# Nanobody variants against pimeloyl-[acyl-carrier protein] methyl ester esterase

The target was pimeloyl-[acyl-carrier protein] methyl ester esterase from Enterobacterales.

Target sequence: MKNLYRYSCGEGKLDFVMLHGWGMNSNAWRYIINRFGSHFRLHLFDLPGYGFSQSEESFTLPEISETVLKKAPPQAIWLGWSMGGCIASEIALRYPERVLALITVCSSPCFVSQHQWPRISWQVLSCFEQKLEDHLQNTLEQFLLLQTLGTLNSQRDTTSLKSFLFSRPLPKKEVLKAGLKILRYTDMRDSLNAISVPFLRIYGKLDALVPCKIAELLDEAWPHTESVIMHQSAHVPFISHTDDFLEVILYFYQKYFSH

Starting nanobody, numbered sequentially: QVQLVESGGGLVQPGGSLRLSCVDSRSSSNRLLMNWYRQAPGKERELVAALFRSGRTDYADSVKGRFTISRDNAKNTVYLQMRDLKPEDTAVYYCNLLTFSSIPNAPWGQGTQVTVSS

Computed backbone of the complex, before any changes:
Amino acid sequence: MKNLYRYSCGEGKLDFVMLHGWGMNSNAWRYIINRFGSHFRLHLFDLPGYGFSQSEESFTLPEISETVLKKAPPQAIWLGWSMGGCIASEIALRYPERVLALITVCSSPCFVSQHQWPRISWQVLSCFEQKLEDHLQNTLEQFLLLQTLGTLNSQRDTTSLKSFLFSRPLPKKEVLKAGLKILRYTDMRDSLNAISVPFLRIYGKLDALVPCKIAELLDEAWPHTESVIMHQSAHVPFISHTDDFLEVILYFYQKYFSH
Amino acid sequence: QVQLVESGGGLVQPGGSLRLSCVDSRSSSNRLLMNWYRQAPGKERELVAALFRSGRTDYADSVKGRFTISRDNAKNTVYLQMRDLKPEDTAVYYCNLLTFSSIPNAPWGQGTQVTVSS
């Protein structure tokens, strides 16, 4: 990746790497960066092919992970939203020495499964794949709506997401399809139990894309990890419920890093 | 300026109960996170319980099932209800805020002594 976009800000000694989800860019963090940066040093990436990280090629999960890692600080807390959670998790598994803690936000170790597992509907994922061929922008706008659906301020927050997305170049169709392959085929349910650093999993109760039922299943399977269900949020708690989201992060930080 | 006052400590026998209170001398509807901490002699201060603005709670493993944190917004007071007290719960107990706008956190109060002894 020739020109990976990374924006670094903040005054803290502890580094956070922040990875956005499918179809988005690092503007998604707009509402938290000032407050978050008052305590931490932030590194916001546009993932390969997204936003200002435009590319003619698409990327696999390992390729994205390697590309981001080369521009990340030597050690950091890794925070991944949705598909960004897959990337952060991949890095934590392959390069544990680079990871002080793992935080996933509205993410899953297995987004799609044919077995008894809380998942994105096969029909929903297939519908997005088909619509990308003919109606890329409209498909992205529909995906943004799904991220806020059911919350009190769904319309306001969808408008914010649209503004964040369209203020930067849109990803190409092939990049978006490669991202859907990552969501479709990634399964880390067994491997992530081996993570030995602090691992926080944040879910939205109303999330239509990542069912919060996953939290209880993974609490049992991964007893060393922590989960938080934000009961009024859906897929974007850092936009819809910024203060509550920041409280969760600050408490986690205090528990493991403030003595 | 935020000023937190702890009270409700005392001497109690093992298995007993106490309820600690934390009063914010300034009325603040914007408290984001209220925590209880404790410090035993010669030990580091440790987090005991947390109460989030959302109403969510969390507890140290050593006190889960025995301690309950709660809030009375009308009285601007946060409580720590302690049950089935053990000698290892002996400490000075403090409350404090944890917010991004409080850098550093609010000054520590004097705390309230809890002593569990037969």
């Amino acid at each position: 990746m020739k020109n990976l976009y990374r924006y670094s800000c903040g005054e803290g000694k502890l580094d956070f790497v922040m990875l956005h989800g499918w179809g988005m860019n690092s503007n998604a963090w707009r509402y938290i960066i000032n407050r978050f940066g008052s305590h931490f040093r932030l590194h916001l990436f546009d993932l390969p092919g997204y936003g200002f990280s435009q590319s003619e090629e698409s990327f696999t999960l390992p390729e994205i992970s390697e590309t981001v890692l080369k521009k990340a600080p030597p050690q950091a807390i890794w925070l991944g939203w949705s598909m960004g959670g897959c990337i952060a998790s991949e890095i934590a598994l392959r390069y544990p020495e680079r990871v002080l803690a793992l935080i996933t936000v509205c993410s899953s170790p297995c987004f799609v499964s044919q077995h008894q597992w809380p998942r994105i509907s096969w029909q929903v994922l297939s519908c997005f794949e088909q619509k990308l061929e003919d109606h890329l922008q409209n498909t992205l706008e529909q995906f943004l709506l799904l991220q806020t659906l059911g919350t009190l301020n769904s319309q306001r927050d969808t408008t914010s997401l649209k503004s964040f997305l369209f203020s930067r170049p849109l990803p190409k169709k092939e990049v978006l399809k490669a991202g859907l392959k990552i969501l479709r085929y990634t399964d880390m349910r067994d491997s992530l139990n081996a993570i030995s650093v602090p691992f926080l999993r944040i879910y939205g109760k109303l999330d239509a894309l990542v069912p919060c039922k996953i939290a209880e299943l993974l609490d049992e399977a991964w007893p060393h990890t922590e989960s938080v269900i934000m009961h009024q949020s859906a897929h974007v708690p850092f936009i819809s419920h910024t203060d509550d989201f920041l409280e969760v992060i600050l408490y986690f930080y205090q528990k493991y890093f403030s003595h | 300026q935020v000023q937190l006052v702890e009270s409700g400590g005392g001497l109690v026998q093992p298995g007993g109960s106490l309820r600690l209170s934390c009063v914010d001398s300034r009325s603040s509807s914007n408290r984001l996170l209220m925590n209880w901490y404790r410090q035993a002699p010669g030990k580091e201060r440790e987090l005991v319980a947390a109460l989030f603005r959302s109403g969510r709670t969390d507890y140290a493993d050593s006190v889960k099932g025995r301690f309950t944190i709660s809030r009375d917004n009308a009285k601007n007071t946060v409580y720590l209800q302690m049950r089935d007290l053990k000698p290892e719960d002996t400490a000075v107990y403090y409350c404090n805020l944890l917010t991004f706008s409080s850098i550093p956190n609010a000054p520590w109060g004097q705390g309230t002594q809890v002593t569990v002894s037969s």

Every structure and outcome described here was computed, and none rests on a binding measurement.

## L33→W, N35→Y and F52→R

The first variant combined L33→W and N35→Y in CDR1 with F52→R in CDR2, and it scored below the starting design. Neither had a reliable pose, so contacts could not explain the difference. The starting design remained the template, the best sequence so far and the basis of the next variant.

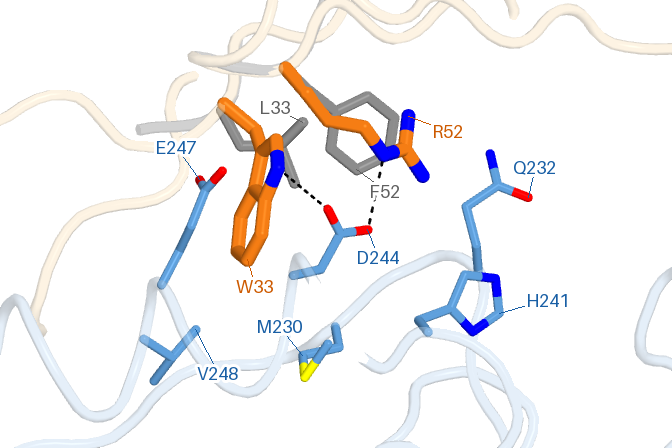
L33→W and F52→R near target H241, D244, E247 and V248, with the old binder overlaid on the new pose, old side chains gray, new ones orange and target residues blue. Throughout, dashed lines are the polar contacts of just the one model drawn; the text counts only contacts that most of the models share.

## L98→S, F100→L and I103→L

Three CDR3 mutations, L98→S, F100→L and I103→L, were together disfavored by the calculation. The loop became less hydrophobic, but the binder's placement was still too uncertain to interpret. The template stood.

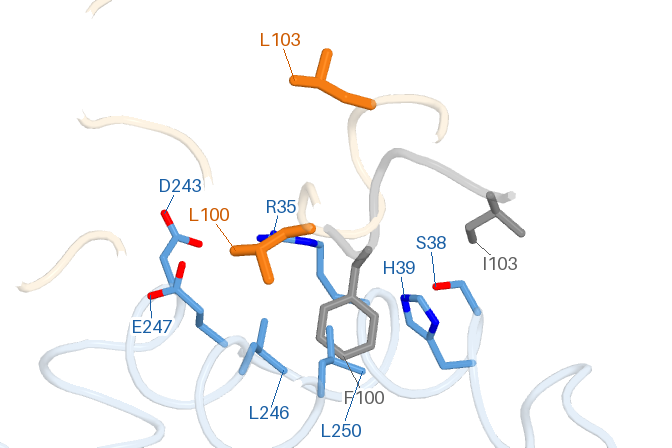
F100→L and I103→L with target R35, H39, L246 and L250.

## L33→F, S54→V and T99→P

With one mutation in each CDR, L33→F, S54→V and T99→P, the variant was inferior by the score. Again no credible complex emerged to suggest a cause, and the mutations were dropped.

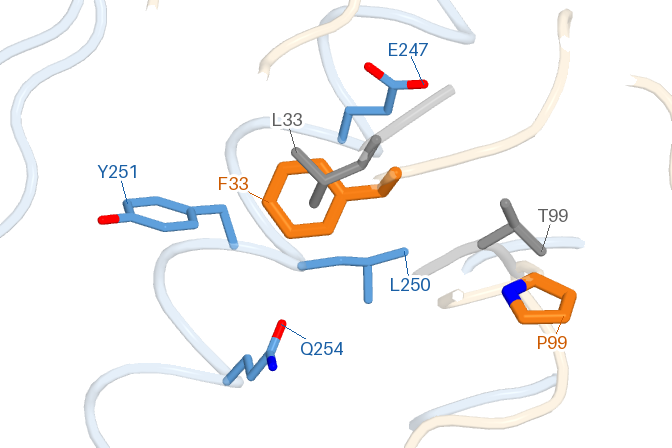
L33→F and T99→P with target E247, L250, Y251 and Q254.

## R53→S and L98→A

R53→S in CDR2 and L98→A in CDR3 gave a variant that scored above the starting design and became the template. A defined pose now appeared. Binder S53 hydrogen-bonded to target E247 through both backbone and side chain, while binder A98 lay against target L250.

Smaller side chains may have let the loops approach the helix bearing these two target residues, though the share of each mutation was unknown.

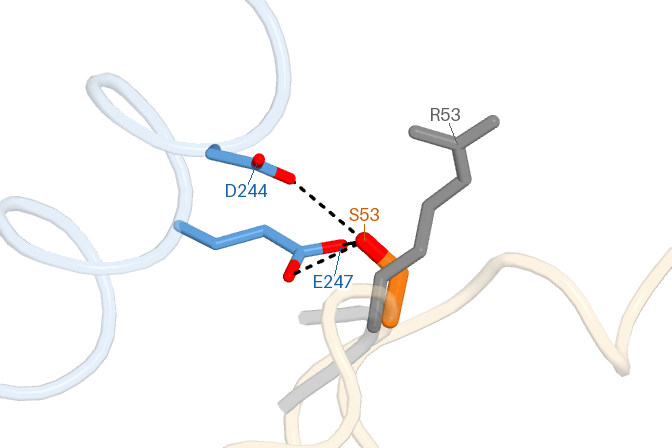
R53→S with target D244 and E247.

## N35→M, D58→M and T99→W

The combination of N35→M, D58→M in CDR2 and T99→W was inferior to the new template and was discarded. In the template, binder N35 had hydrogen-bonded to target Q254, binder D58 had packed against and hydrogen-bonded to target Y251, and binder T99 had grazed target H39 and L250.

The variant had no dependable pose. Lost polar contacts or the bulk of tryptophan could have been responsible.

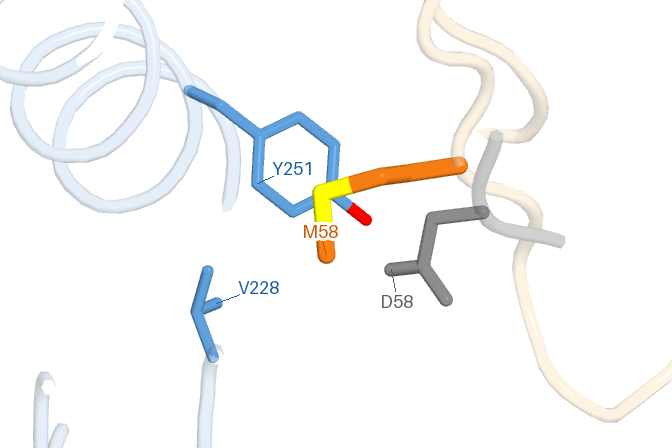
D58→M with target V228 and Y251.

## S53→R and A98→P

Restoring arginine with S53→R, alongside A98→P, put the variant far below the template, which was retained. The hydrogen bonds from binder S53 to target E247 and the contact of binder A98 with target L250 gave way to an uncertain placement. Arginine may have been too long despite its complementary charge, or proline may have distorted the base of CDR3.

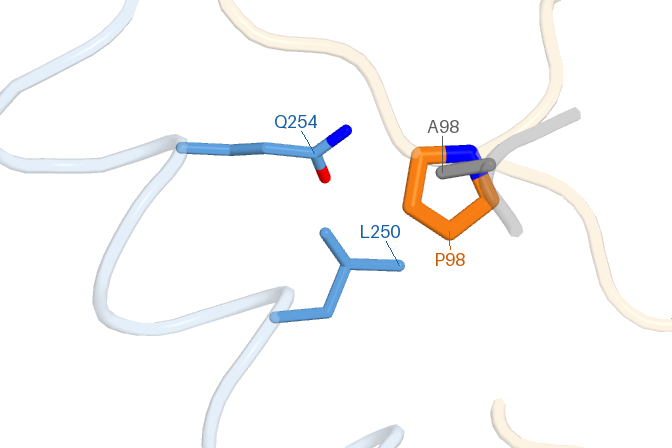
A98→P with target L250 and Q254, the variant overlaid on the earlier pose.

## F52→K

The single mutation F52→K was strongly disfavored and was not kept. Binder F52 had rested against target E247 and Y251, whereas lysine left the complex unresolved. A nearby glutamate thus did not guarantee a useful salt bridge. One plausible inference was that this site poorly accommodated a long, charged side chain.

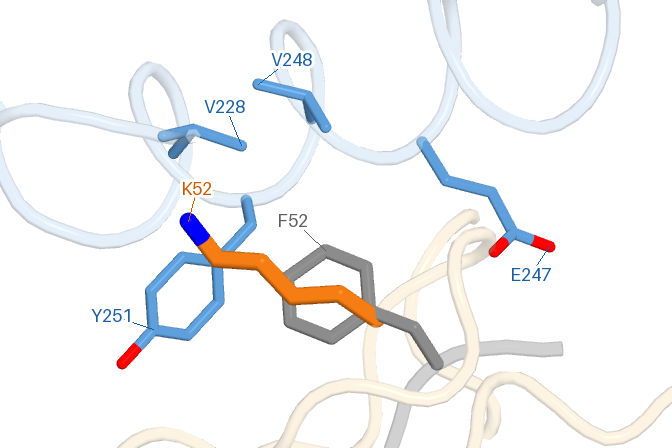
F52→K with target V228, E247, V248 and Y251, the variant overlaid on the earlier pose.

## S54→G, R56→H and F100→P

A variant carrying S54→G and R56→H in CDR2, plus F100→P, scored far below the template and was set aside. Binder S54 had only brushed target D244 and E247, and binder R56 had leaned on target V228. Binder F100 had sat among target R35, F36, H39, F40, L246 and L250, with a backbone hydrogen bond to H39.

No convincing pose survived. Proline lacks both an aromatic ring and a backbone NH, which made it a suspect, but its effect was not isolated.

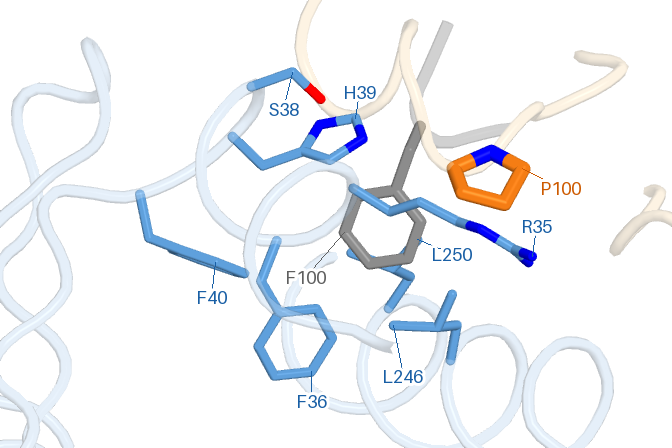
F100→P with target R35, F36, H39, F40, L246 and L250.

## L33→K and A50→V

The calculation heavily disfavored L33→K paired with A50→V in CDR2, leaving the template unchanged. Binder L33 had packed against target E247 and Y251, and binder A50 against Y251 too. The variant could not be placed reliably, perhaps because it put a charge and an extra branch beside the same aromatic ring.

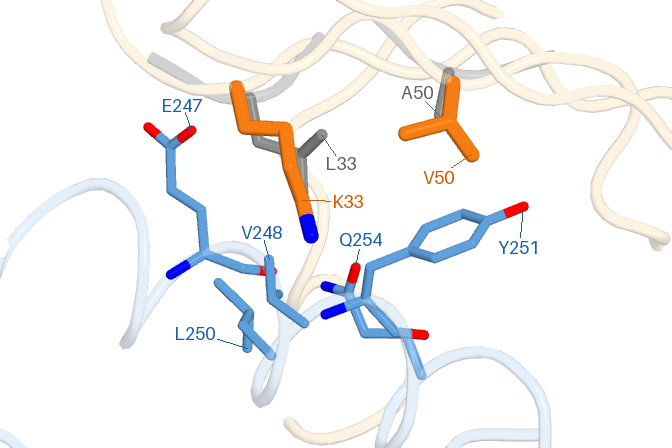
L33→K and A50→V with target E247, L250 and Y251, the variant overlaid on the earlier pose.

## S54→R, A98→L and F100→N

Together, S54→R, A98→L and F100→N were inferior by the score and were not carried forward. The light contacts of binder S54, the packing of binder A98 on target L250 and the broad contacts of binder F100 were replaced by an ill-defined pose. Asparagine seemed a poor match for the largely nonpolar surroundings of F100, although either enlarged side chain might also have interfered.

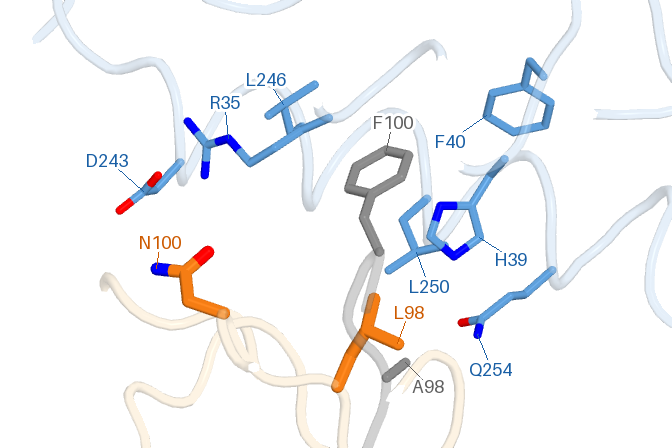
F100→N and A98→L with target H39, F40, L246 and L250, the variant overlaid on the earlier pose.

## D58→S, A98→S and I103→A

The variant with D58→S, A98→S and I103→A was far inferior, so the template stayed. Binder I103 had packed on target H39 and L250 and made a backbone hydrogen bond to H39. Binder D58 and A98 had met target Y251 and L250, respectively. Smaller or more polar replacements may have covered these residues less well, but the variant offered no trustworthy pose to confirm this.

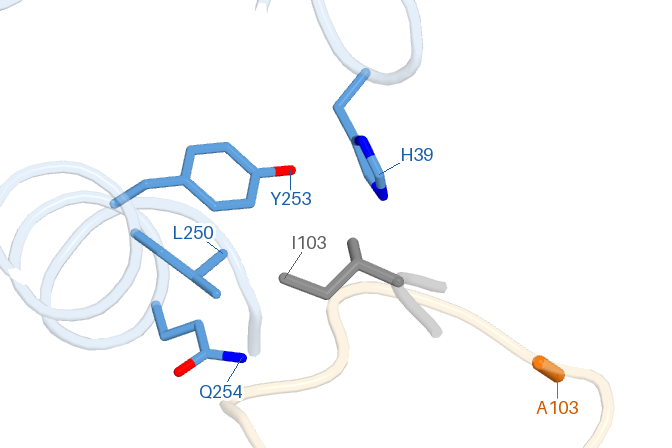
I103→A with target H39, L250, Y253 and Q254, the variant overlaid on the earlier pose.

## D58→M

On its own, D58→M was superior by the score and entered the template. Methionine gave up aspartate's hydrogen bond to target Y251 but packed against both Y251 and V228, a nonpolar setting that plausibly suited its flexible side chain.

Its neighbors also adjusted. Binder S54 gained a hydrogen bond to target D244. Binder R56 left target V228, forming a salt bridge with D244 and a hydrogen bond to the backbone of I229. The earlier setback involving D58→M therefore probably arose from its companions, N35→M and T99→W.

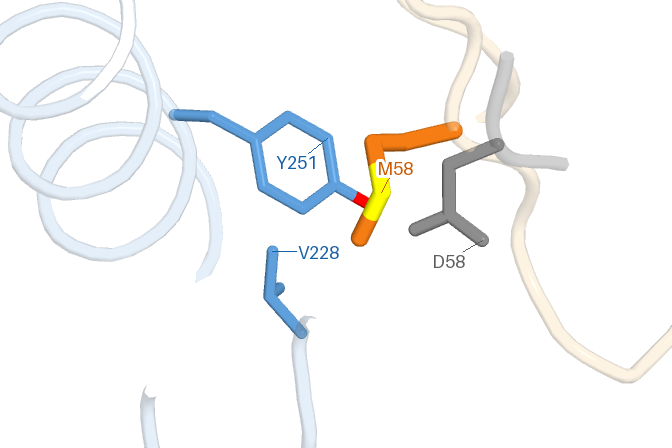
D58→M with target V228 and Y251.

## L32→F, L33→Y and F52→T

L32→F and L33→Y in CDR1, joined by F52→T, scored far above the template, and all three were adopted. Binder L33 had by now been packing on target L250 and Y251. Tyrosine extended this to E247 and Q254, and hydrogen-bonded to Q254 and the Y251 backbone. Binder T52 kept only the target E247 contact, where phenylalanine had also reached V248 and Y251. Binder position 32 made no consistent contact before or after.

Elsewhere, binder Y37 gained a hydrogen bond to target Q254, binder Y59 a backbone hydrogen bond to target Y251, and binder R56 a contact with target V248. Binder A98 lost touch with target L250. The small threonine may have made room for the tyrosine, but no mutation could be credited separately.

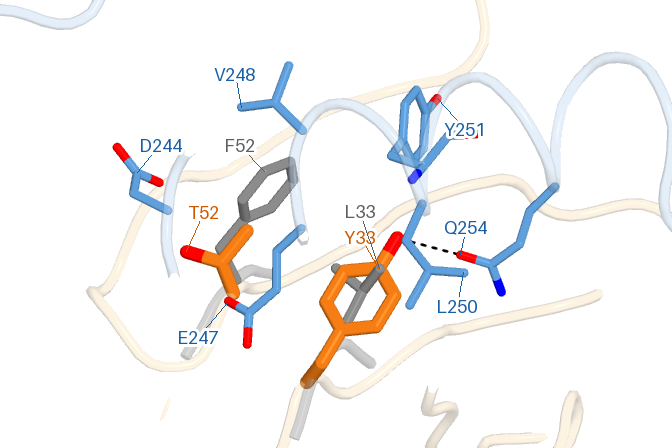
L33→Y and F52→T with target E247, V248, L250, Y251 and Q254.

## Y33→F, N35→F and I103→Y

The aromatic mutations Y33→F, N35→F and I103→Y were strongly disfavored and were abandoned. Binder F33 still packed on target E247, L250 and Y251, but lost tyrosine's hydrogen bonds and its reach to Q254. Binder F35 merely packed against target Q254, to which asparagine had hydrogen-bonded.

Binder I103 had fitted against target H39, L250, Y253 and Q254, whereas tyrosine only skimmed H39, Q254 and S258. A new contact between binder L47 and target K255 evidently did not offset the weaker polar pairing and looser fit.

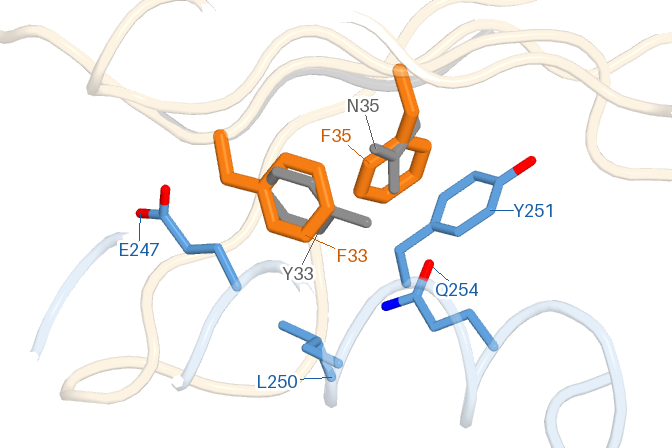
Y33→F and N35→F with target E247, L250, Y251 and Q254.

## F100→D

Tested alone, F100→D fell far below the template and was rejected. The phenylalanine had occupied the patch around target F36, H39, F40, L246 and L250, and with aspartate the pose became indeterminate. A small carboxylate presumably could not replace that nonpolar packing, even with target R35 nearby.

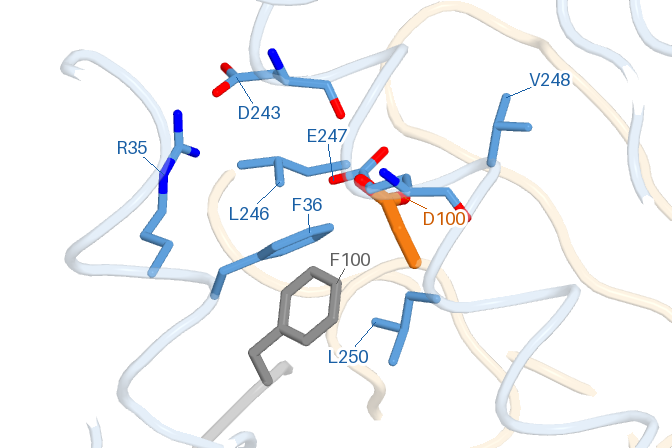
F100→D with target R35, F36, L246 and L250, the variant overlaid on the earlier pose.

## S53→Y

S53→Y was far inferior by the score, and serine was retained. Serine's backbone and side-chain hydrogen bonds to target E247 gave way to an unreliable pose. Tyrosine also has a hydroxyl, but holds it much farther from the backbone. As with arginine, size was a likely obstacle.

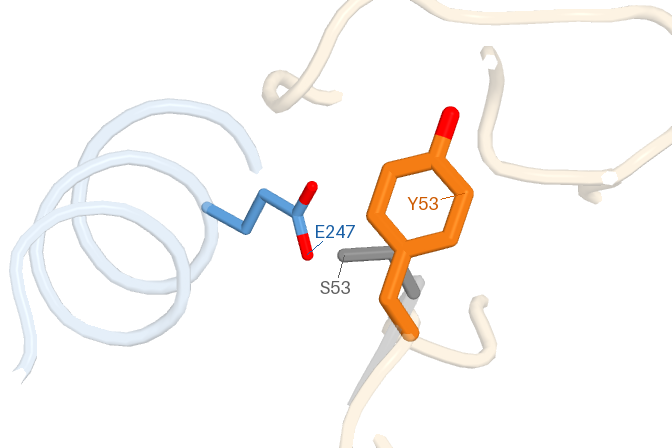
S53→Y with target E247, the variant overlaid on the earlier pose.

## The final design

The best design carried L32→F, L33→Y, F52→T, R53→S, D58→M and L98→A. It scored far above the start and had a confidently predicted interface.

Final sequence: QVQLVESGGGLVQPGGSLRLSCVDSRSSSNRFYMNWYRQAPGKERELVAALTSSGRTMYADSVKGRFTISRDNAKNTVYLQMRDLKPEDTAVYYCNLATFSSIPNAPWGQGTQVTVSS

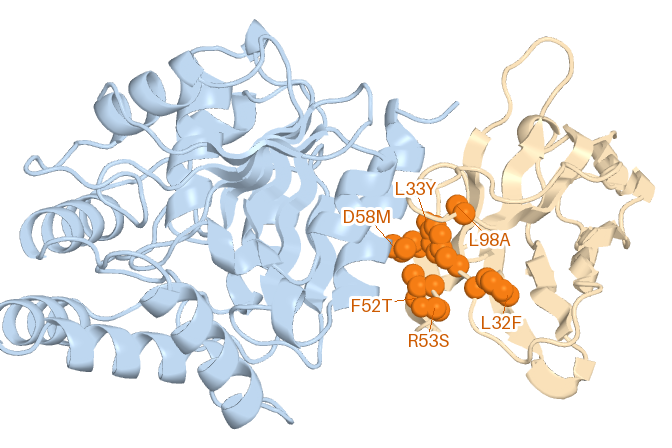
The final complex, with the target pale blue, the binder pale orange and side chains that differ from the start as orange spheres.

## What the predictions favored on this target

The modelled interface centered on the target helix spanning D244 to K255 and the adjoining patch around H39. On that patch, the predictions favored an aromatic ring at binder position 100, with a branched aliphatic residue at 103 beside it.

Along the helix, the favored design offered target Q254 hydrogen-bonding partners in binder Y33, N35 and Y37. It surrounded target Y251 with binder Y33, L47, A50 and M58, and added backbone hydrogen bonds from binder Y59 and A60. Small hydroxyl-bearing residues at binder positions 52 to 54 met target E247 and D244, while binder R56 and D61 formed salt bridges with target D244 and K255, respectively.

The clearest things to avoid, each disfavored in isolation, were lysine at binder position 52, bulky tyrosine at 53 and aspartate at 100. Combined mutations also cautioned, less conclusively, against stripping the polar groups from binder positions 33 and 35, enlarging A98 or replacing I103.